The target is the large ribosomal subunit protein uL23 from Candidatus Uhrbacteria: MAPRAREDKTFLKGALLHPVITEKSSILQAQNQYVFAVDHKANKLVIARAVENVYGIKPVAVRVSWVQGKIRVRGRRHGKTPNWKKAIVTLPQGKTITVAEGV

The starting binder is an antibody Fv, numbered sequentially along each chain: VH: EVQLVESGGGLVQPGGSLRLSCAASGFTFSYHSMNWVRQAPGKGLEWVSYISSITGRTYYADSVKGRFTISRDNAKNSLYLQMNSLRAEDTAVYYCARATYHFPGFPSPNNFNYWGQGTLVTVSS VL: DIVMTQSPLSLPVTPGEPASISCRSSQSLVDDDGYSQLDWYLQKPGQSPQLLIYLASNRLSGVPDRFSGSGSGTDFTLKISRVEAEDVGVYYCMQNYENYTFGQGTRLEIK

Predicted complex (target, then binder):
């Protein structure tokens, strides 16, 4: 039987996988929008809950979209990186969060 | 601003009952799991009960199982503790506290005070 | 339930001197990611508890850098490099691996 606090942490962690740091996401942060990779089963409500639990700020909006994996060619082998789910989280005016500084 | 305000404490005789309330504001109450923690006068902290916002499951310290019931009303932003069959050893200040989760690899600004100021329960003849 | 044992229970300290508080759990607190689910709280006189250290060693924002946490698994230590008058209070370790269990508390007093 899993411990109850550990079970809740696993649920929240599983929804909000990691921040996405790119040139585009850095531009969005100036508009108080933050980009995360999220679990493929996560919906907007689960993501909003996870953000408030992790950062202490209730989002005003969460948008989700699929991101197509990239085609990779390695010699004569052709492959595709996995598709993944992106969330763009909008915070209230005057509220910010610190994501990894783009490492 | 996160605020948690406990109420309902007082003097009660052994074997009696009392219902504590905790009014929450400044956050989305329904998103957060909640705790009751108590502190006997001059003594240390003792966790009492937990209610999960995710599963709705309730959990209790062995010292209170079968006598105490935690519940919540998300529409009223309120947490409750029904205390039955009270004993002298239940005398304490009772705090409600929001569950805290910290994850490696995420900045954690969750350094708000997640505890109320407490409500005193005295169980005495 | 996981039992948390602190030592010492009373810790008189001269201002400017270091202090060290030990906490031991009855079982490992290491989660699936390899982090120990151990927090340190300070309860100043007349106040509710306040979080200082989470995941054994991570200082909460706004906590002075004279506070440090170390340890893993079952044995943990909170250190204060130079005790100040404002550090007076009761220090609790708490596990959040399975339910929440507090140590007995360590009362830090200025000598």
């Amino acid at each position: 039987m899993a411990p109850r606090a550990r079970e809740d942490k696993t649920f929240l962690k599983g929804a909000l996988l990691h921040p996405v740091i790119t040139e585009k996401s850095s531009i969005l942060q100036a508009q108080n929008q933050y980009v995360f990779a999220v679990d493929h089963k996560a919906n907007k409500l689960v993501i909003a809950r996870a953000v408030e639990n992790v950062y202490g700020i209730k989002p005003v909006a969460v948008r989700v979209s699929w991101v197509q994996g990239k085609i990779r060619v390695r010699g004569r082998r052709h492959g595709k990186t996995p598709n993944w789910k992106k969330a763009i989280v909008t915070l209230p005016q005057g509220k910010t969060i610190t994501v990894a500084e783009g490492v | 601003e996160v605020q948690l305000v406990e109420s309902g404490g007082g003097l009660v005789q052994p074997g009696g009952s009392l219902r504590l309330s905790c009014a929450a504001s400044g956050f989305t109450f329904s998103y957060h799991s909640m705790n009751w923690v108590r502190q006997a006068p001059g003594k240390g902290l003792e966790w009492v009960s937990y209610i999960s916002s995710i599963t709705g499951r309730t959990y209790y310290a062995d010292s209170v199982k079968g006598r105490f019931t935690i519940s919540r009303d998300n529409a009223k932003n309120s947490l409750y503790l029904q205390m039955n069959s009270l004993r002298a050893e239940d005398t304490a200040v009772y705090y409600c506290a929001r569950a805290t989760y910290h994850f490696p690899g995420f900045p954690s600004p969750n350094n708000f005070n997640y505890w109320g100021q407490g409500t005193l329960v005295t169980v005495s003849s | 339930d996981i039992v948390m044992t602190q030592s010492p229970l009373s810790l008189p300290v001269t201002p400017g001197e270091p202090a060290s508080i030990s906490c031991r759990s009855s079982q490992s607190l290491v989660d699936d990611d390899g982090y120990s689910q151990l927090d340190w709280y300070l309860q100043k006189p007349g106040q509710s508890p306040q979080l200082l250290i989470y995941l054994a060693s991570n200082r909460l924002s706004g906590v002075p850098d004279r506070f440090s946490g170390s340890g893993s698994g079952t044995d943990f230590t909170l250190k204060i490099s130079r005790v100040e008058a404002e550090d007076v209070g009761v220090y609790y370790c708490m596990q959040n691996y399975e339910n929440y269990t507090f140590g007995q508390g360590t009362r830090l007093e200025i000598k």

The site spans the target's N-terminal stretch, including Arg4, Arg6, Asp8, Lys9 and Lys13, a helix carrying Arg49, Glu52 and Asn53, and a largely nonpolar patch around Leu16, Phe36, Val54 and Tyr55. Binder residues are labelled heavy or light, and unlabelled residues belong to the target. All structures and binding changes here are computed predictions, not measurements.

## Mutant 1

With heavy Y101T + P107L, the binder is predicted to hold the target less tightly. In CDR-H3, heavy Tyr101 hydrogen-bonds to Asp8 and lies against Lys9 and Leu12, while heavy Pro107 meets Tyr55 and Thr98. The mutant has no reliable placement. Threonine may be too short to replace the ring, and removing proline may loosen the loop.

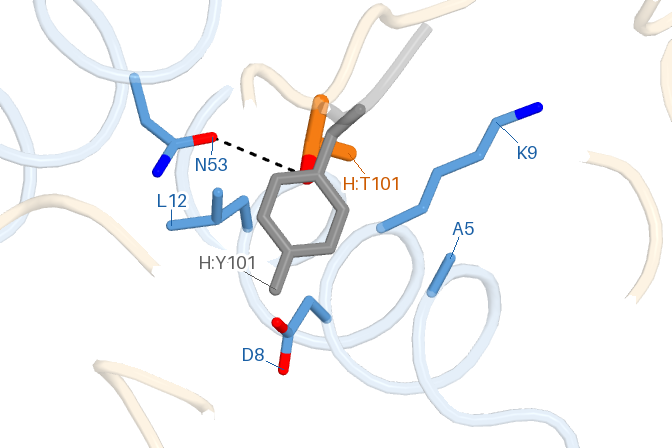
Heavy Y101T near Asp8, Lys9 and Leu12, with the old side chain gray, the new one orange and target residues blue. Only one of the repeated predictions is pictured each time, with dashes for its possible hydrogen bonds; only those that persist from model to model count as bonds in the text.

## Mutant 2

The heavy T28L + Y59F + light Y97N mutant is expected to bind less avidly than the best design so far. Heavy Thr28 hydrogen-bonds to Glu52, heavy Tyr59 rests against Arg4, and light Tyr97 covers Pro3 and hydrogen-bonds to Arg6. Each mutation removes a hydroxyl, but without a dependable pose the loss cannot be traced to any one.

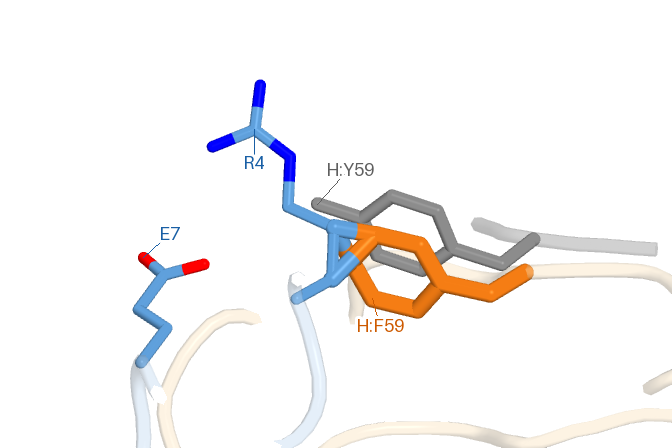
Heavy Y59F beside Arg4 and Glu7.

## Mutant 3

Owing to heavy Y101L + light E98P, the modelled complex weakens, and its arrangement becomes uncertain. Leucine is nonpolar but lacks the flat face that heavy Tyr101 presents to Asp8, Lys9 and Leu12. Proline could also distort CDR-L3, where light Glu98 touches Pro3.

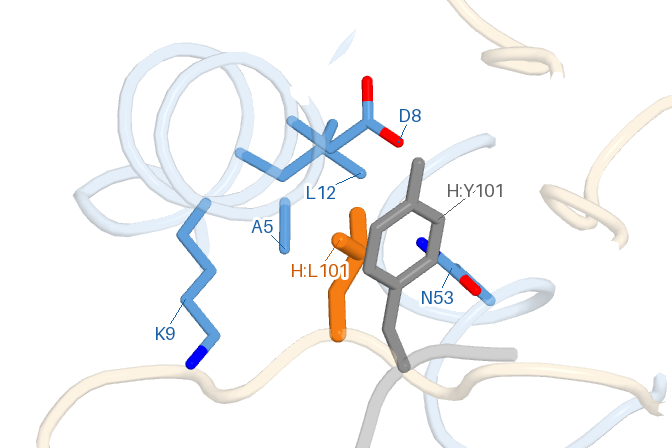
Heavy Y101L among Asp8, Lys9 and Leu12.

## Mutant 4

The heavy T28D + F106Y + S108T mutant probably binds less strongly, according to a prediction that leaves its position unsettled. Heavy Asp28 would put a negative charge beside Glu52. Heavy Phe106 nestles among Leu16, His18, Pro19, Phe36, Val54 and Tyr55, where an added hydroxyl may be costly to bury. Heavy Ser108 only grazes Val54.

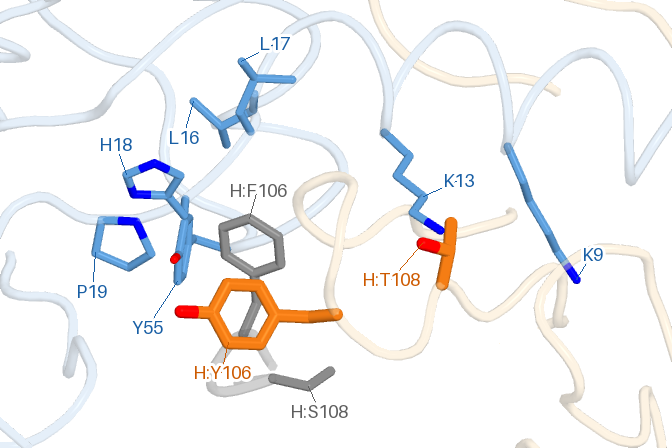
Heavy F106Y + S108T laid onto the earlier design's pose, with Leu16, His18, Pro19 and Tyr55.

## Mutant 5

With heavy S52A + R57M, the binder appears to grip less tightly in the model, which finds no clear docking. Alanine cannot make the hydrogen bond from heavy Ser52 to Asp8. Heavy Arg57 only brushes Glu7, but methionine removes a positive charge near both acids. Either change could leave CDR-H2 less suited to them.

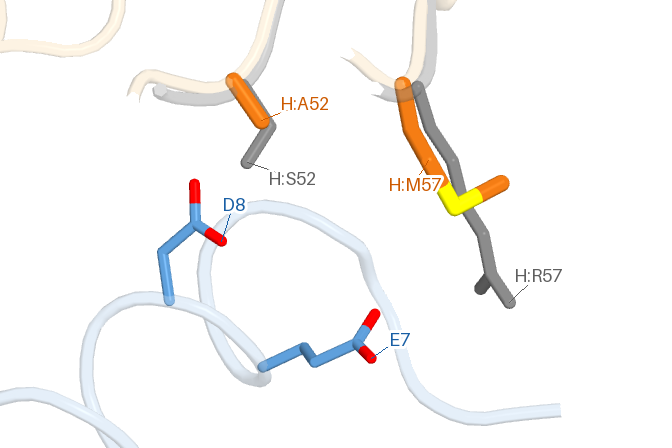
Heavy S52A + R57M laid onto the earlier design's pose, beside Glu7 and Asp8.

## Mutant 6

The heavy H32E + F103M + P107L mutant is predicted to bind less avidly than the best design so far. Heavy His32 hydrogen-bonds to Glu52 and Asn53, so glutamate there risks repulsion. The other mutations remove the heavy Phe103 ring from Lys9, Leu12, Lys13 and Val54, and the rigid heavy Pro107 from Tyr55. No trustworthy structure emerges to separate these effects.

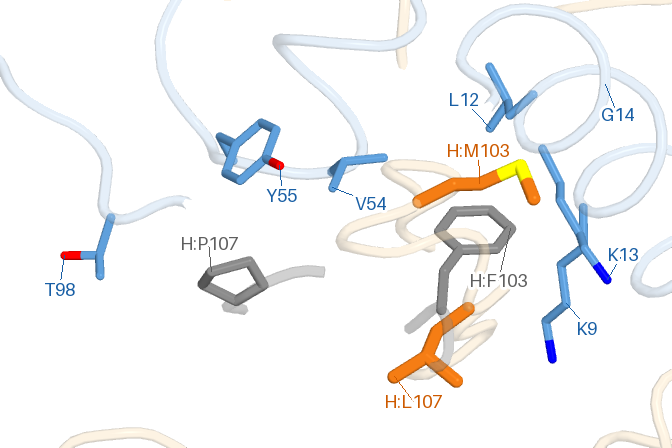
Heavy F103M + P107L laid onto the earlier design's pose, with Leu12, Val54 and Tyr55.

## Mutant 7

Owing to heavy S52A + light D33Y, the complex is computed to weaken. The mutations remove the groups behind the heavy Ser52 hydrogen bond to Asp8 and the light Asp33 salt bridge to Lys13. The mutant's pose is unresolved, so the cost of losing these polar pairings is an inference.

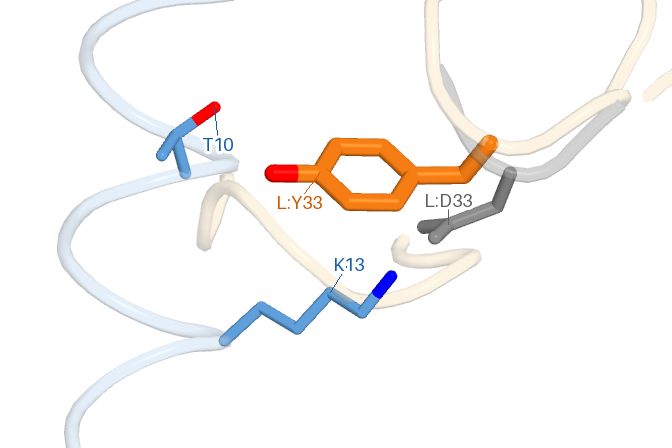
Light D33Y laid onto the earlier design's pose, near Thr10 and Lys13.

## Mutant 8

The heavy Y31Q + light N99W mutant is expected to bind less strongly, and cannot be positioned with confidence. Glutamine offers less flat surface than heavy Tyr31, which lies along Ala48, Arg49 and Glu52. Tryptophan may be too bulky where light Asn99 hydrogen-bonds to Arg4.

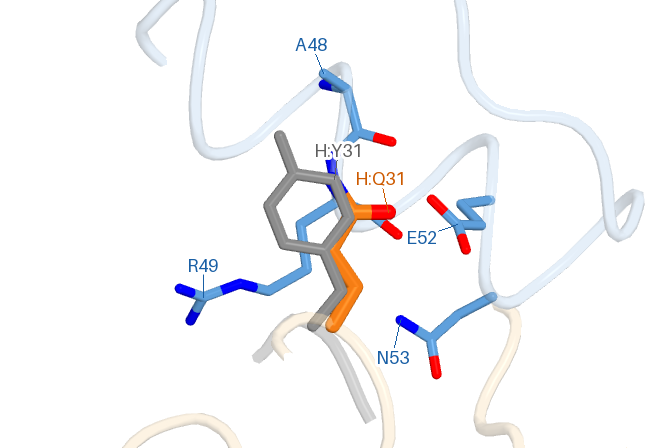
Heavy Y31Q laid onto the earlier design's pose, against Ala48, Arg49 and Glu52.

## Mutant 9

With heavy Y31F + Y101F, the binder is predicted to hold the target more tightly. Heavy Phe31 keeps the helix contacts and the backbone hydrogen bond to Asn53, and also reaches Leu45. Heavy Phe101 gives up the hydrogen bond to Asp8 but stays against Asp8, Lys9 and Leu12 and adds Ala5. This suggests that the rings matter more than their hydroxyls. Both mutations are carried forward.

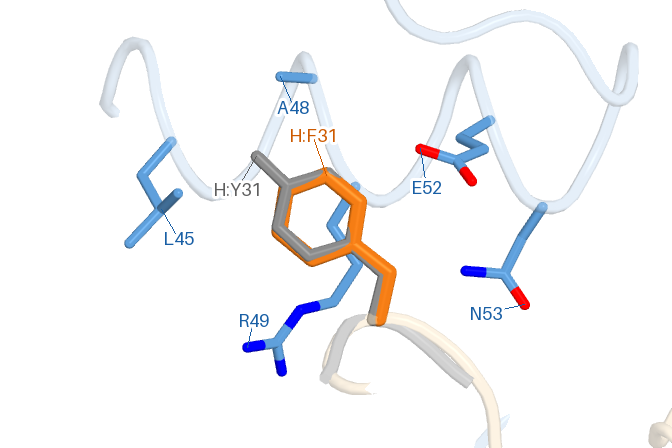
Heavy Y31F alongside Leu45, Ala48, Arg49 and Glu52.

## Mutant 10

The heavy H32F + G105Y + light N96D mutant is expected to bind more avidly than the best design so far. Heavy Phe32 stays against Glu52 and Asn53 without histidine's hydrogen bonds. Light Asp96 forms a salt bridge with Lys9, a plausible gain over asparagine's faint contact with Ala5. Heavy Tyr105 merely skims Leu17, Gly102 and Val103. Elsewhere, heavy Tyr59 gains a hydrogen bond to Glu7, and light Tyr97 loses one to Arg6. All three mutations are kept, with their individual contributions unknown.

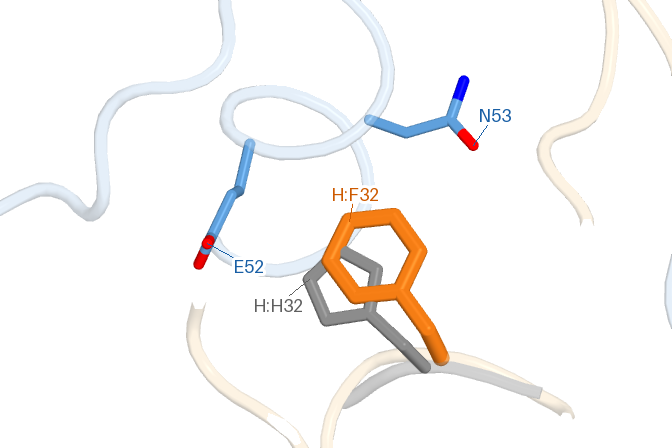
Heavy H32F beside Glu52 and Asn53.

## Mutant 11

Owing to heavy F31G + F101L, the predicted complex weakens sharply and has no well-defined pose. Glycine strips away the side chain covering Leu45, Ala48, Arg49, Glu52 and Lys58, while leucine replaces the ring against Asp8, Lys9 and Leu12. As in mutants 1, 3 and 8, losing an aromatic ring at these positions accompanies a worse prediction.

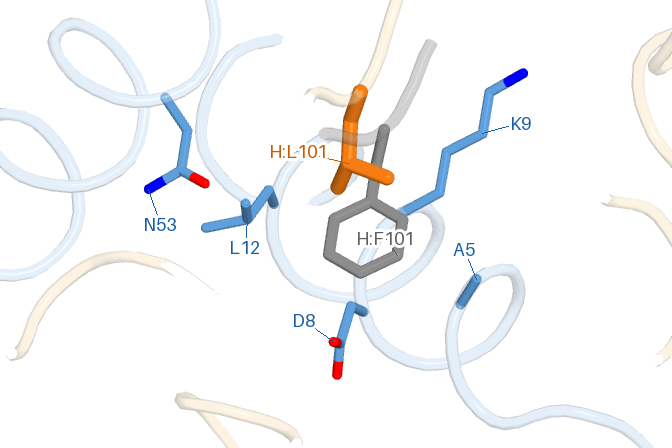
Heavy F101L near Asp8, Lys9 and Leu12.

## Mutant 12

The heavy Y50N + Y105G mutant probably binds more strongly, the model indicates. Heavy Tyr50 touches Arg4 and hydrogen-bonds to Asp8, whereas the smaller asparagine sits against Ala5 and bonds to its backbone. Framework heavy Trp47 now also meets Ala5, suggesting that the target's N-terminal stretch has room to settle closer. Heavy Ser30 gains a backbone bond to Arg49, heavy Ser33 now bonds to Asp8 through its backbone, and heavy Phe103 loses Lys13. Restoring heavy Gly105 gives up little contact, so the tyrosine seems dispensable. Both mutations are retained.

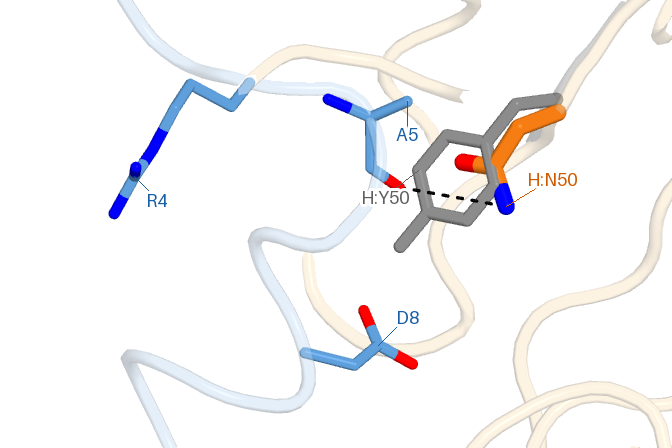
Heavy Y50N with Arg4, Ala5 and Asp8.

## Mutant 13

With heavy F32L + R57Y + light L55F, the binder is predicted to bind far less tightly. Leucine removes the ring facing Glu52 and Asn53, and tyrosine cannot preserve the salt bridge that heavy Arg57 now makes with Glu7. Light Leu55 has only marginal contact with Lys9. The heavy mutations are the more obvious suspects, although the mutant's structure is too uncertain to confirm this.

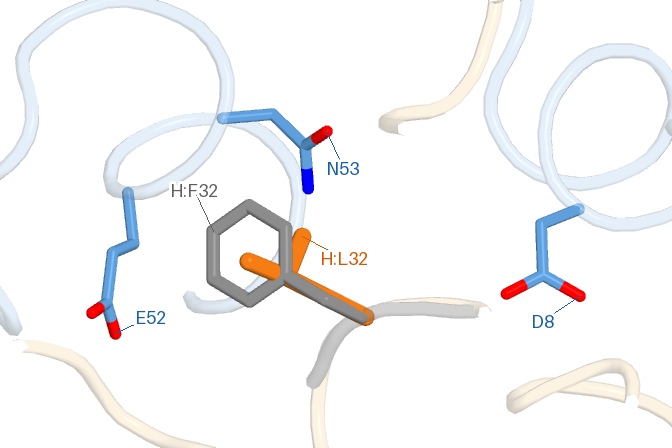
Heavy F32L laid onto the earlier design's pose, near Glu52 and Asn53.

## Mutant 14

The heavy Y59R + light D31Y mutant is expected to bind much less avidly than the best design so far. Heavy Tyr59 spans Pro3, Arg4, Ala5 and Glu7, hydrogen-bonding to Glu7 and the Arg4 backbone. Arginine keeps only the Ala5 contact. Light Tyr31 touches Pro3 and Arg6 and bonds to Thr10, but forfeits aspartate's salt bridges to Arg4 and Arg6. Light Asp96 pairs with Arg6, yet the added positive and lost negative charge probably suit this basic stretch poorly.

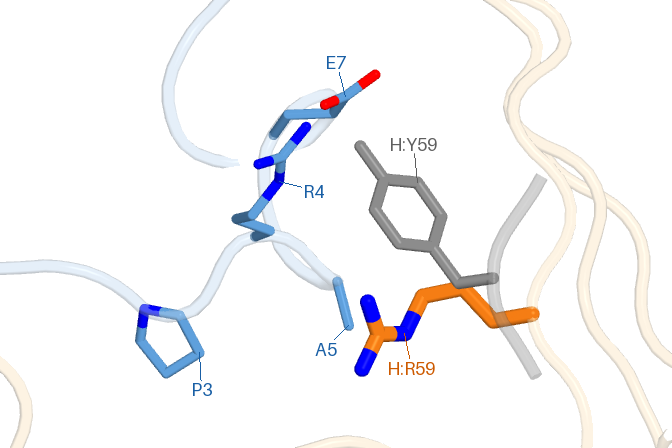
Heavy Y59R beside Pro3, Arg4, Ala5 and Glu7.

## Mutant 15

Owing to light D33R + D96F, the modelled complex weakens greatly. Light Arg33 replaces a salt bridge to Lys13 with a glancing contact between like charges. Light Phe96 makes no consistent target contact, whereas aspartate lies against Arg6 with a backbone hydrogen bond. Heavy Trp47 also loses Ala5. Removing two acids from beside the target's basic residues is a likely cause.

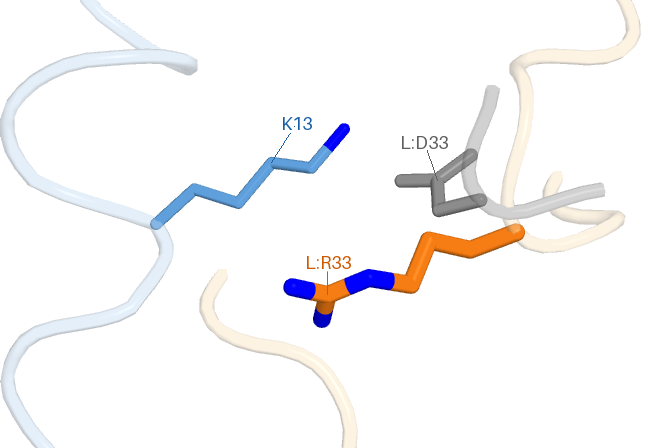
Light D33R next to Lys13.

## Mutant 16

The light L55Y + Y100S mutant is predicted to bind less strongly. Light Tyr55 loses leucine's tenuous contact with Lys9. Light Ser100 gains a hydrogen bond to Arg4 but gives up tyrosine's contact with Ala5, and the backbone bonds from heavy Ser30 and heavy Ser33 disappear. The new bond may not make up for the lost ring.

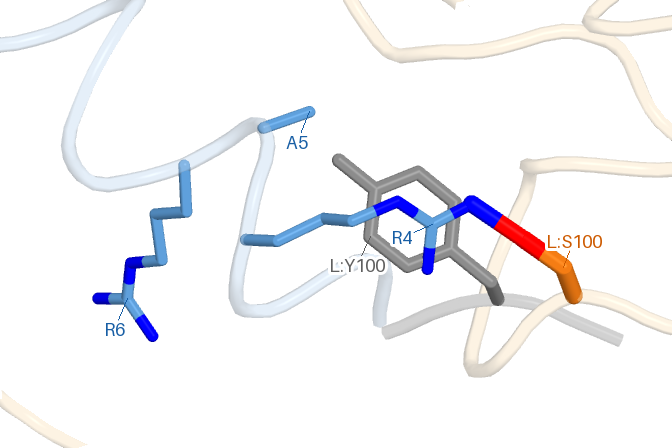
Light Y100S with Arg4, Ala5 and Arg6.

## Mutant 17

With heavy T28N + light L55Q, the binder appears to bind far less tightly in the model. Heavy Asn28 preserves threonine's hydrogen bonds to Glu52 and its contact with Lys58, while light Gln55 loses only a fleeting touch on Lys9. Farther away, heavy Trp47 loses Ala5, and heavy Arg57 and heavy Tyr59 fit less closely against Glu7. The local contacts do not explain so large a drop.

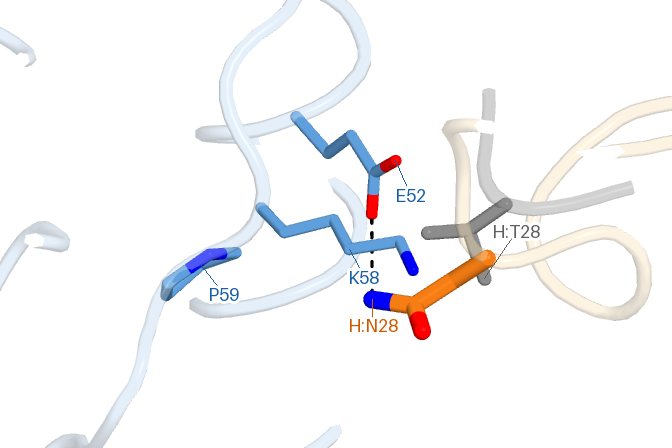
Heavy T28N near Glu52 and Lys58.

## The design and its site

The best design overall is mutant 12, carrying heavy Y31F + H32F + Y50N + Y101F + light N96D: VH: EVQLVESGGGLVQPGGSLRLSCAASGFTFSFFSMNWVRQAPGKGLEWVSNISSITGRTYYADSVKGRFTISRDNAKNSLYLQMNSLRAEDTAVYYCARATFHFPGFPSPNNFNYWGQGTLVTVSS VL: DIVMTQSPLSLPVTPGEPASISCRSSQSLVDDDGYSQLDWYLQKPGQSPQLLIYLASNRLSGVPDRFSGSGSGTDFTLKISRVEAEDVGVYYCMQDYENYTFGQGTRLEIK

It is predicted to bind far better than the starting design, with moderate confidence in the modelled interface.

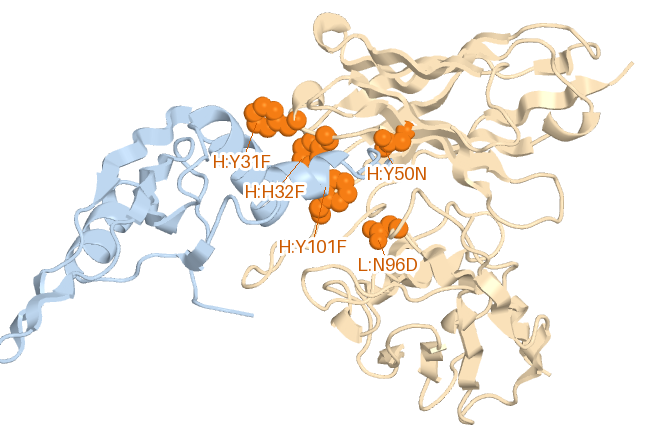
The final complex, with the target pale blue, the binder pale orange and side chains that differ from the start as orange spheres.

The predictions favor aromatic rings across the target's helices: heavy Phe31 along Leu45 to Glu52, heavy Phe32 against Glu52 and Asn53, and heavy Phe101 against Asp8 and Lys9. Heavy Phe103 and heavy Phe106 cover the largely nonpolar surface around Leu12, Leu16, Phe36, Val54 and Tyr55.

Around the N-terminal stretch, they favor matched charges and hydrogen bonds. Light Asp31, light Asp32, light Asp33 and light Asp96 face Arg4, Arg6 and Lys13, while heavy Ser52, heavy Arg57 and heavy Tyr59 engage Glu7 or Asp8. Ala5 appears best served by a compact polar residue at heavy 50, with heavy Trp47 and light Tyr100 alongside.

They disfavor non-aromatic replacements for the key rings, acids beside Glu52, and loss of the light chain's aspartates. Heavy Thr28, heavy Pro107 and light Leu55 are also best left alone, since every mutant altering them is predicted to bind less well. Because every mutant combines mutations, these preferences are inferred from combinations, and none is established for a single residue.